# Nanobody edits against a bacterial deaminase-reductase domain protein

This site asks a binder to solve two chemical problems together: covering exposed aromatic and aliphatic side chains, and finding partners for the charges and loop backbone groups that lie among them. The target is a bacterial protein containing a bifunctional deaminase-reductase C-terminal domain, and the binder is a 125-residue nanobody (VHH).

Target sequence: MASLIYHVAVSLDNFIADQAMMDGNIDSTLFLFEGEHVPDFLSEIQEYDAVLMGAKTYEFGFKFGAKPGEPGYKGIKHYIFSNSMQFESNAEVELVKGDAIEFIKNLKQQENGKLWLCGGGELAGALLAHQLIDQLVLKVNPVMVGEGVPLFGSAKPRLKLELVDMKQYANGVTKPTYNIVYL

Starting binder sequence: EVQLVESGGGLVQPGGSLRLSCAASRFTISDYDMYWVRQAPGKGLEWVSEIDRDDGSTKYPDSVKGRFTISRDNAKNTLYLQMNSLRPEDTAVYYCAANNGINIRHFQGLWFAYRGQGTLVTVSS

The predicted pose of the binder on its target:
């Protein structure tokens, strides 16, 4: 059975994207896309067997010239969950329509590695509600953005977390790793 | 600490040429996908060239294709951008950048493991 790890950048006030990012104004975002945490992130993602993302997370790259069907991360299988997107699945990028929860349950049972949930908040919230997320790896940015995409979307989770690792970077980013403890 | 230091910027007339250099220290450029990115006044970062770490293939957006050429000298640990047929819209601060495992064109935006402080190119009559 594979582990599902929500590994994502977040503000101190629990948003994974600020309004600037949602509007495509990347230069106005308070989120840090550079710094000492980035080489670690790039190294860590190479250990994932697949990346799972919702449509809006995948579409974010289209503002930068990416096309449907192209992988965002080299050498990793992509599962894109969308009922409205249209592109042909290929060896690197699979478009998944229908019930994302049932698909991911089956994927976890059939795999033995680590699956990376890249985002977004609504998909993460739905997966959390079905007890499918095993671990939370947060790149906590030293910012408060006030509004944006919440970490678990519209979900209002009530559960415990077990801290299993903590890293601090000189630029003020912290990286706690939590096991999720379902009640 | 890793340093990427750009040089070669300056004032040039339309139709002119410039060659930018990026010297790397405590950092082996052949271990990374290398990029040139630029930021025009009041604009966001724009990717303008990429050289792949594995096969050395190069890629360009349509806005500079045929005019700009990225290259590297692994022995000197230096990245270059040859810019020909320069236009006023090429005016920007040009940055050398490094990444690994991320397709900068495809999503997650502008994740850089390392980026220099930039060199200003002004194309003006």
């Amino acid at each position: 059975m594979a582990s599902l790890i929500y590994h994502v950048a977040v503000s101190l006030d629990n948003f994974i994207a600020d309004q600037a990012m949602m509007d495509g104004n990347i230069d106005s975002t308070l989120f840090l896309f550079e710094g000492e945490h980035v080489p670690d992130f790039l190294s860590e993602i190479q250990e994932y067997d697949a990346v799972l993302m919702g449509a809006k997370t995948y579409e974010f790259g289209f503002k930068f010239g990416a096309k449907p069907g192209e992988p965002g991360y080299k050498g990793i299988k992509h599962y894109i969950f969308s009922n409205s997107m249209q592109f042909e699945s290929n060896a690197e990028v699979e478009l998944v329509k229908g019930d994302a929860i049932e698909f991911i349950k089956n994927l976890k049972q059939q795999e033995n590695g680590k699956l990376w949930l890249c985002g977004g908040g609504e998909l993460a919230g739905a997966l959390l509600a079905h007890q499918l997320i095993d671990q939370l790896v947060l790149k906590v940015n030293p910012v408060m953005v006030g509004e944006g995409v919440p970490l678990f979307g519209s979900a209002k989770p009530r559960l415990k977390l077990e801290l299993v690792d903590m890293k601090q970077y000189a630029n003020g980013v912290t990286k706690p790793t939590y096991n999720i403890v379902y009640l | 600490e890793v340093q990427l230091v750009e040089s070669g910027g300056g004032l040039v007339q339309p139709g002119g040429s410039l060659r930018l250099s990026c010297a790397a220290s405590r950092f082996t450029i052949s271990d990374y996908d290398m990029y040139w990115v630029r930021q025009a006044p009041g604009k966001g970062l724009e990717w303008v060239s990429e050289i792949d770490r594995d096969d050395g293939s190069t890629k360009y957006p349509d806005s500079v294709k045929g005019r700009f050429t990225i290259s590297r000298d692994n022995a000197k640990n230096t990245l270059y951008l040859q810019m020909n047929s320069l236009r006023p819209e090429d005016t920007a601060v040009y940055y050398c950048a490094a990444n690994n495992g991320i397709n900068i064109r495809h999503f997650q935006g502008l994740w850089f493991a390392y980026r220099g402080q930039g060199t200003l190119v002004t194309v003006s009559s």

All structures and effects on binding here are computed predictions, not measurements. Each candidate is made from, and compared with, the parent sequence, meaning the best design so far. Numbering is sequential along each chain, without an antibody scheme. Residues belong to the binder unless identified as the target's.

## D33→K + W111→Y

In CDR1, D33 forms a salt bridge with target K74, while W111 in CDR3 rests against target F33, V38 and F41. The predicted effect of the pair on binding is detrimental. The candidate has no reliable modelled placement. Charge repulsion and a smaller ring are both plausible causes.

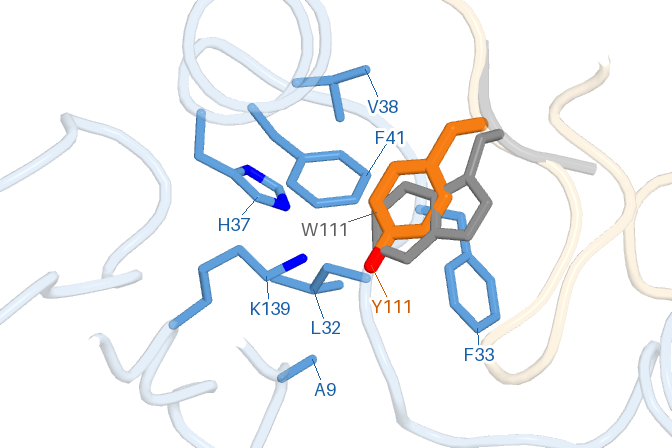
W111→Y near target F33, V38 and F41, with the old side chain gray, the new one orange and target residues blue. Throughout, dashed lines are the polar contacts of just the one model drawn; a bond that most other predictions lack is treated as absent in the text.

## E50→D

E50 in CDR2 also pairs with target K74. With E50→D in place, predicted binding falls. The binding geometry becomes uncertain, but since aspartate keeps the charge and is one methylene shorter, reach probably matters.

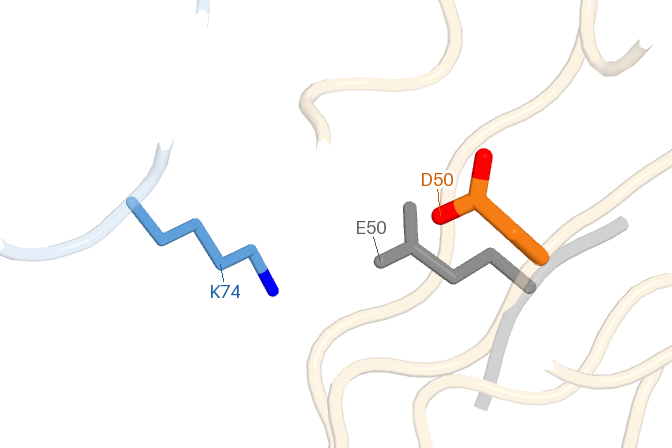
E50→D beside target K74.

## R105→K + L110→P

In CDR3, R105 only grazes target G61, F64, G65 and A66, and L110 contacts target I26. This candidate should bind less avidly than the parent sequence. Its contacts cannot be assigned. Proline may distort the loop and give up a hydrophobic contact, though losing arginine could also contribute.

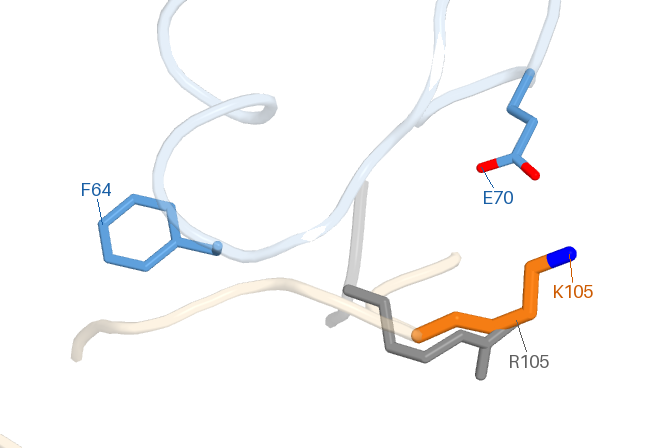
R105→K, overlaid on the pose of the parent sequence, near target F64 and E70.

## F107→K

The CDR3 ring of F107 lies against target G72 and Y73. With lysine here, the binder is expected to bind worse. No dependable complex emerges. A flexible, charged chain is probably a poor substitute for a flat ring on this surface.

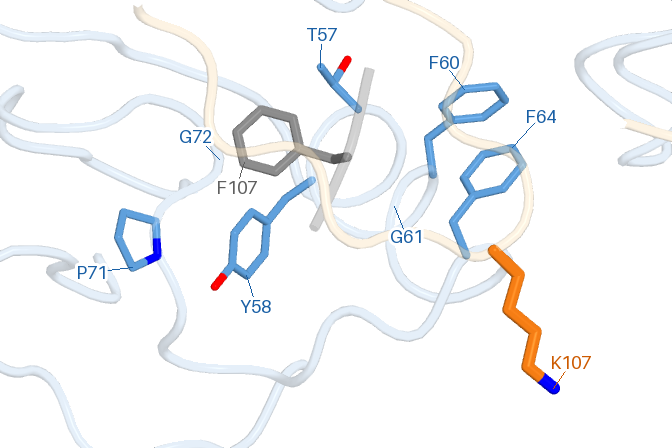
F107→K among target F60, F64, P71 and G72.

## G109→I

G109 in CDR3 makes no consistent target contact. As far as predicted binding goes, G109→I is about neutral.

Isoleucine reaches target F33 and F60, and H106 gains hydrogen bonds to the backbone of target Y58 and G61. However, H106 loses packing against target E70, as does R115 against target E34. Gains and losses may cancel, and the edit is not kept.

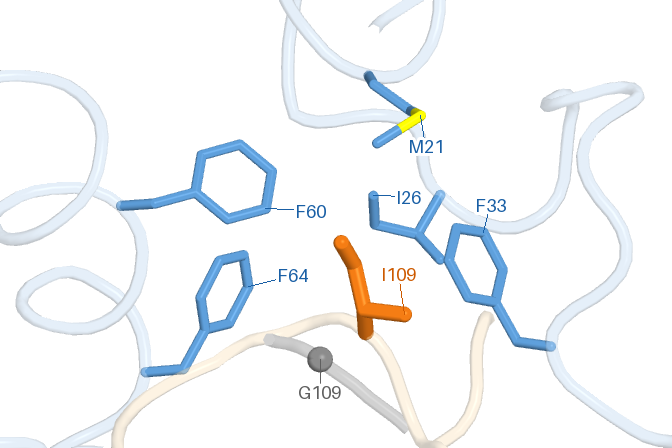
G109→I near target I26, F33, F60 and F64.

## I102→F + Y114→I

In CDR3, I102 sits against target L42 and Y73, and Y114 against target P39. Introducing both edits is predicted to lower binding. The model cannot settle on a pose. Phenylalanine may crowd its neighbours, or isoleucine may cover the target proline less well than a ring does.

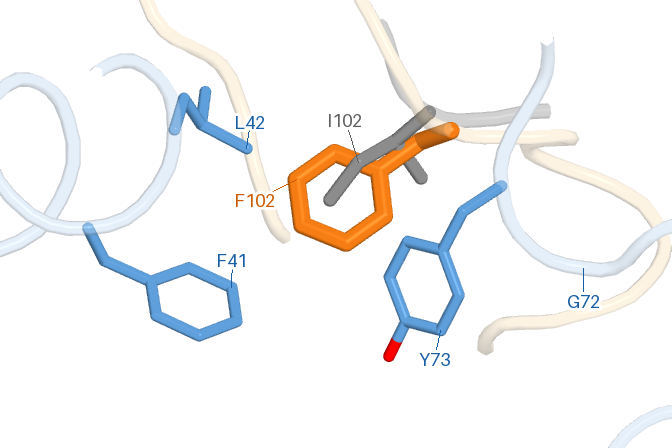
I102→F among target F41, L42, G72 and Y73.

## W111→P + A113→F

W111 covers target F33, V38 and F41, while nearby A113 brushes target V38, P39 and L42. The computed effect on binding is detrimental. With no trustworthy geometry, the cause remains open: proline removes a broad ring and a backbone NH, and phenylalanine adds bulk where there may be little room.

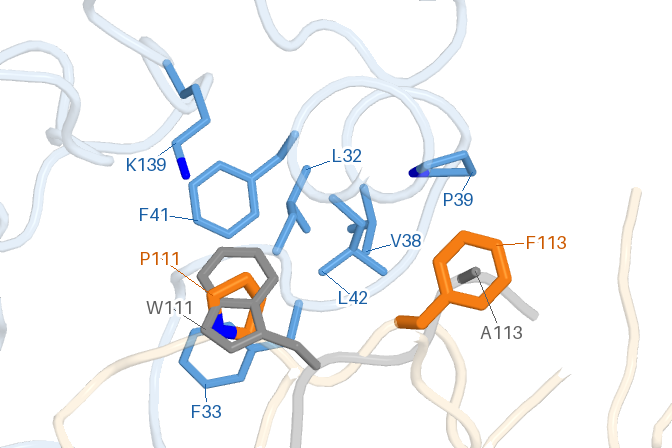
W111→P + A113→F near target F33, V38, P39, F41 and L42.

## N103→D + L110→M

N103 in CDR3 lies against target G72 and shares a backbone hydrogen bond with it, and L110 touches target I26. With these edits in place, modelled binding falls. The candidate is not placed with confidence. Aspartate may be unwelcome beside target carbonyls, or methionine may fit less snugly than leucine. The starting design remains the parent sequence.

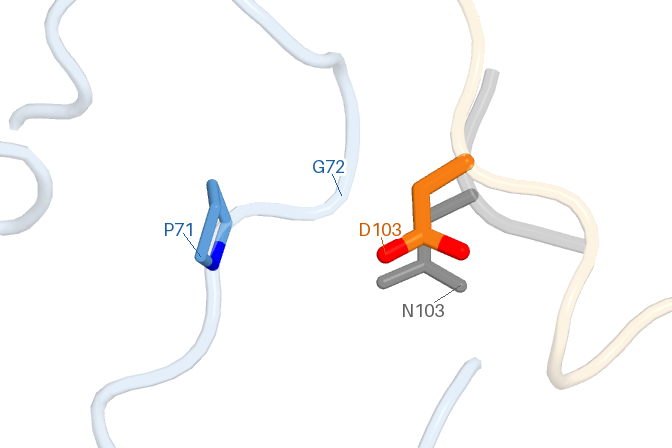
N103→D beside target P71 and G72.

## F107→H + Q108→N

F107 contacts target G72 and Y73, whereas its neighbour Q108 has no lasting target partner. This candidate should bind more avidly than the parent sequence, and it takes over that role.

H107 stays against target Y73 and adds a hydrogen bond to the backbone of target G72. N108 meets target F64, and A113 settles onto target P39. Histidine plausibly suits a spot that offers both a ring and exposed backbone, although either edit could account for the gain.

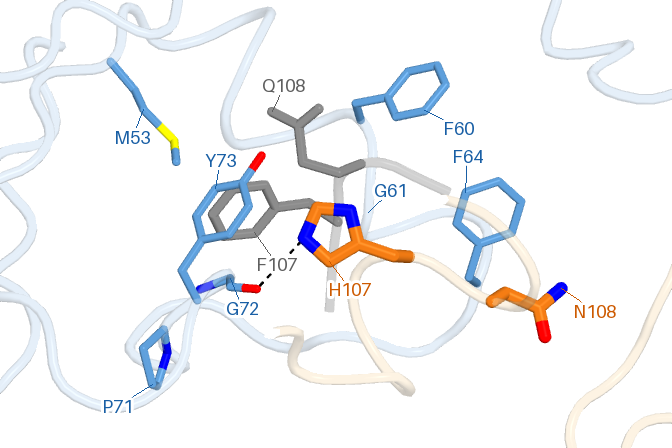
F107→H + Q108→N near target F60, F64, G72 and Y73.

## W111→V

In the new parent sequence, W111 covers target F33, V38 and F41 and has a backbone hydrogen bond with target F33. With valine here, the binder is expected to bind worse.

V111 retains only the packing against target F33, and both it and F112 lack their former backbone bonds to that residue. The large indole probably fills the hydrophobic patch and holds the adjacent backbone in register, consistent with the tyrosine and proline candidates.

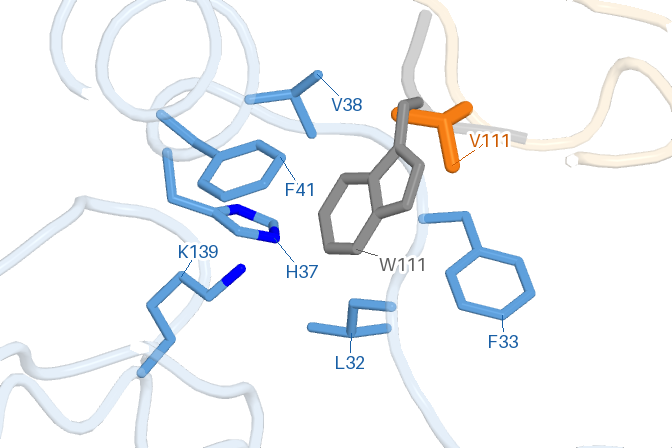
W111→V among target L32, F33, V38 and F41.

## N100→Y

N100 in CDR3 makes only glancing contact with target L42 and Q46. For predicted binding, N100→Y is beneficial. Tyrosine lies along target L42, S43 and Q46, so the larger side chain probably covers a helix face that asparagine hardly reaches. The edit joins the parent sequence.

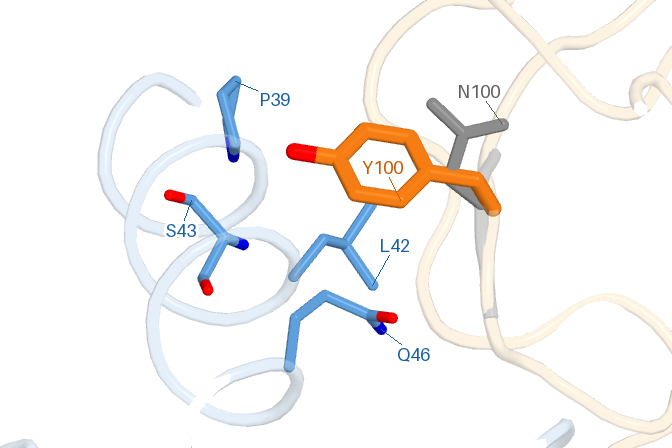
N100→Y beside target P39, L42, S43 and Q46.

## R53→G + H107→A

R53 in CDR2 has no stable target contact, while H107 bonds to the backbone of target G72 and leans on target Y73. Introducing the pair is predicted to lower binding sharply.

A107 no longer engages the target, E50 loses its salt bridge to target K74, and Y100 leaves target L42 and Q46. New contacts, from D54 to target K74 and from I102 to target F41 and I45, do not compensate. Losing the ring is a likely cause, but glycine may also loosen CDR2.

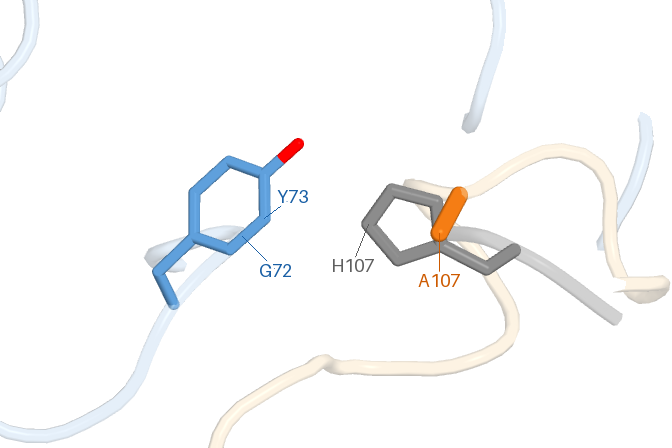
H107→A beside target G72 and Y73.

## N99→S

N99 in CDR3 just skims target L42. The predicted effect of N99→S on binding is roughly neutral. Serine skims the same residue, although I102 loses its packing there. Position 99 seems peripheral, and the parent sequence keeps asparagine.

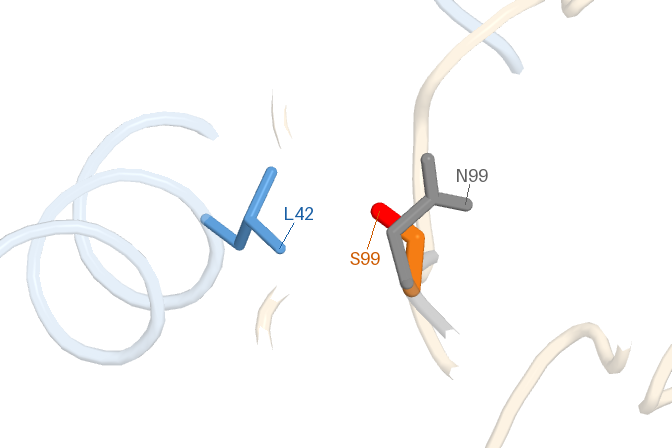
N99→S near target L42.

## Y100→M + H106→S

Y100 spans target L42, S43 and Q46. In CDR3, H106 contacts target Y58, A66, E70 and G72, with a hydrogen bond to the backbone of target E70. With both edits in place, predicted binding rises, and the candidate becomes the parent sequence.

M100 keeps only target L42, while S106 touches target G61 and bonds to the backbone of target G72. Nearby, R105 gains a backbone bond with target A66, H107 adds packing against target G72, and L110 reaches target F64. The small serine may let the loop seat more closely, but its contribution is not isolated from methionine's.

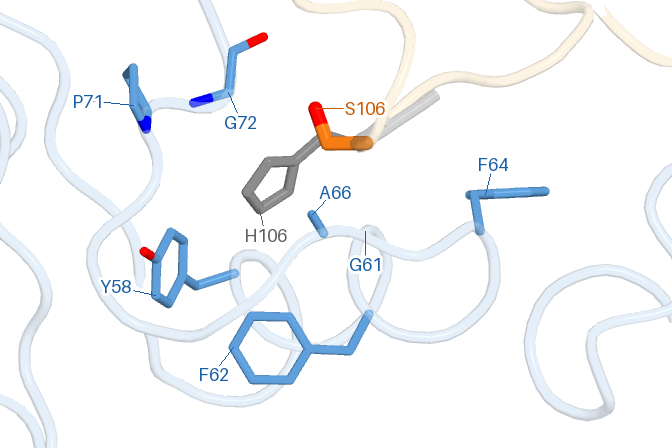
H106→S among target Y58, G61, A66 and G72.

## G101→F

G101 in CDR3 shares a backbone hydrogen bond with target K74. With phenylalanine here, the binder is expected to bind far worse.

The bond survives and the ring meets target Q46, while Y114 loses target P39. These contacts hardly explain so large a drop. The loop may need a backbone shape or tight clearance that glycine allows.

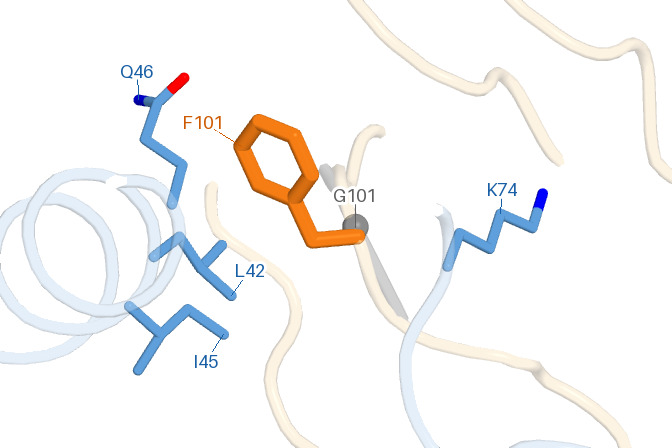
G101→F near target L42, I45, Q46 and K74.

## G101→R

Arginine now replaces the same glycine, the backbone partner of target K74. This candidate should bind much less avidly than the parent sequence.

R101 keeps the bond and lies against target Q46 and K74, while L110 loses target F64. Like charges may repel, but the similar result with uncharged phenylalanine points toward added bulk or the loss of glycine's flexibility.

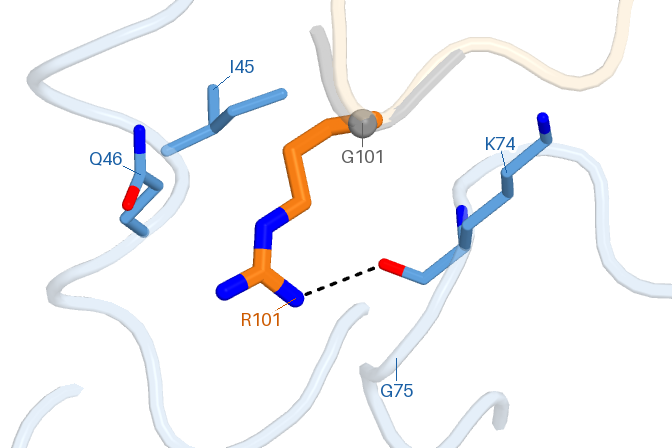
G101→R near target I45, Q46, K74 and G75.

## S106→R + L110→R

S106 touches target G61 and bonds to the backbone of target G72, and L110 sits among target I26, F33 and F64. For predicted binding, the pair is strongly detrimental.

R106 forms hydrogen bonds with target Y73 and the backbone of target T57. R110 gains a salt bridge to target D27 but leaves target F64. Meanwhile, R105 loses its bonds to the backbone of target G65 and A66, and H107 loses its bond to target G72. The long, charged chains probably make their new contacts at the expense of the loop's fit, though neither can be blamed alone.

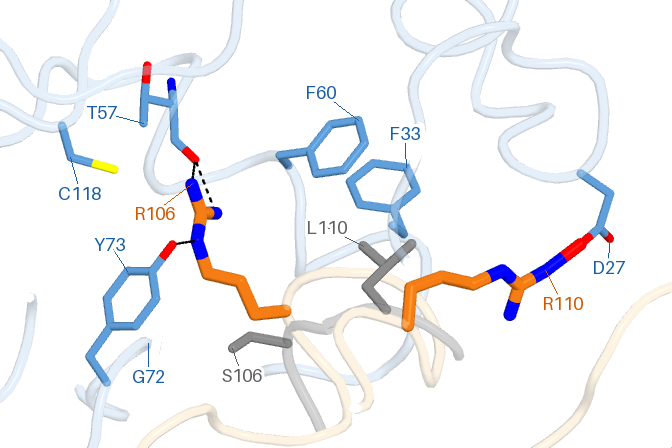
S106→R + L110→R near target D27, F33, T57, G72 and Y73.

## The best design and what the target favors

The best design is the Y100→M + H106→S candidate, which differs from the start by N100→M + H106→S + F107→H + Q108→N. It is predicted to bind far better than the start, with a confidently modelled interface.

Final binder sequence: EVQLVESGGGLVQPGGSLRLSCAASRFTISDYDMYWVRQAPGKGLEWVSEIDRDDGSTKYPDSVKGRFTISRDNAKNTLYLQMNSLRPEDTAVYYCAANMGINIRSHNGLWFAYRGQGTLVTVSS

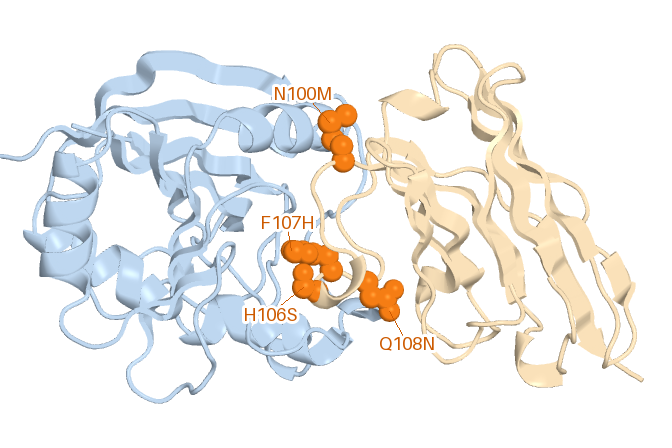
The whole final complex, with the target pale blue, the binder pale orange and side chains that differ from the start as orange spheres.

The predictions favor an interface carried mainly by CDR3, with a large aromatic anchor, W111, on target F33, V38 and F41. Nonpolar side chains surround it: L110 on target I26, F33 and F64, I102 on target L42 and Y73, and A113 and Y114 on target P39. These four were edited only in pairs, so their individual needs are less certain. Position 100 appears to want a side chain that reaches target L42, as tyrosine and methionine do.

Along the target loop from G65 to Y73, the predictions favor hydrogen bonds to exposed backbone, supplied by N103, R105, a small polar residue at 106 and a polar ring at 107. Target K74 is best met by the acidic group of D33, E50 and D52, with glutamate's full length at 50 and glycine at 101 pairing with its backbone.

The predictions argue against bulk at 101, shrinking W111, removing the ring at 107, disturbing the acidic group, and placing arginines at both 106 and 110. Added contacts seem to help only when the existing fit is largely preserved.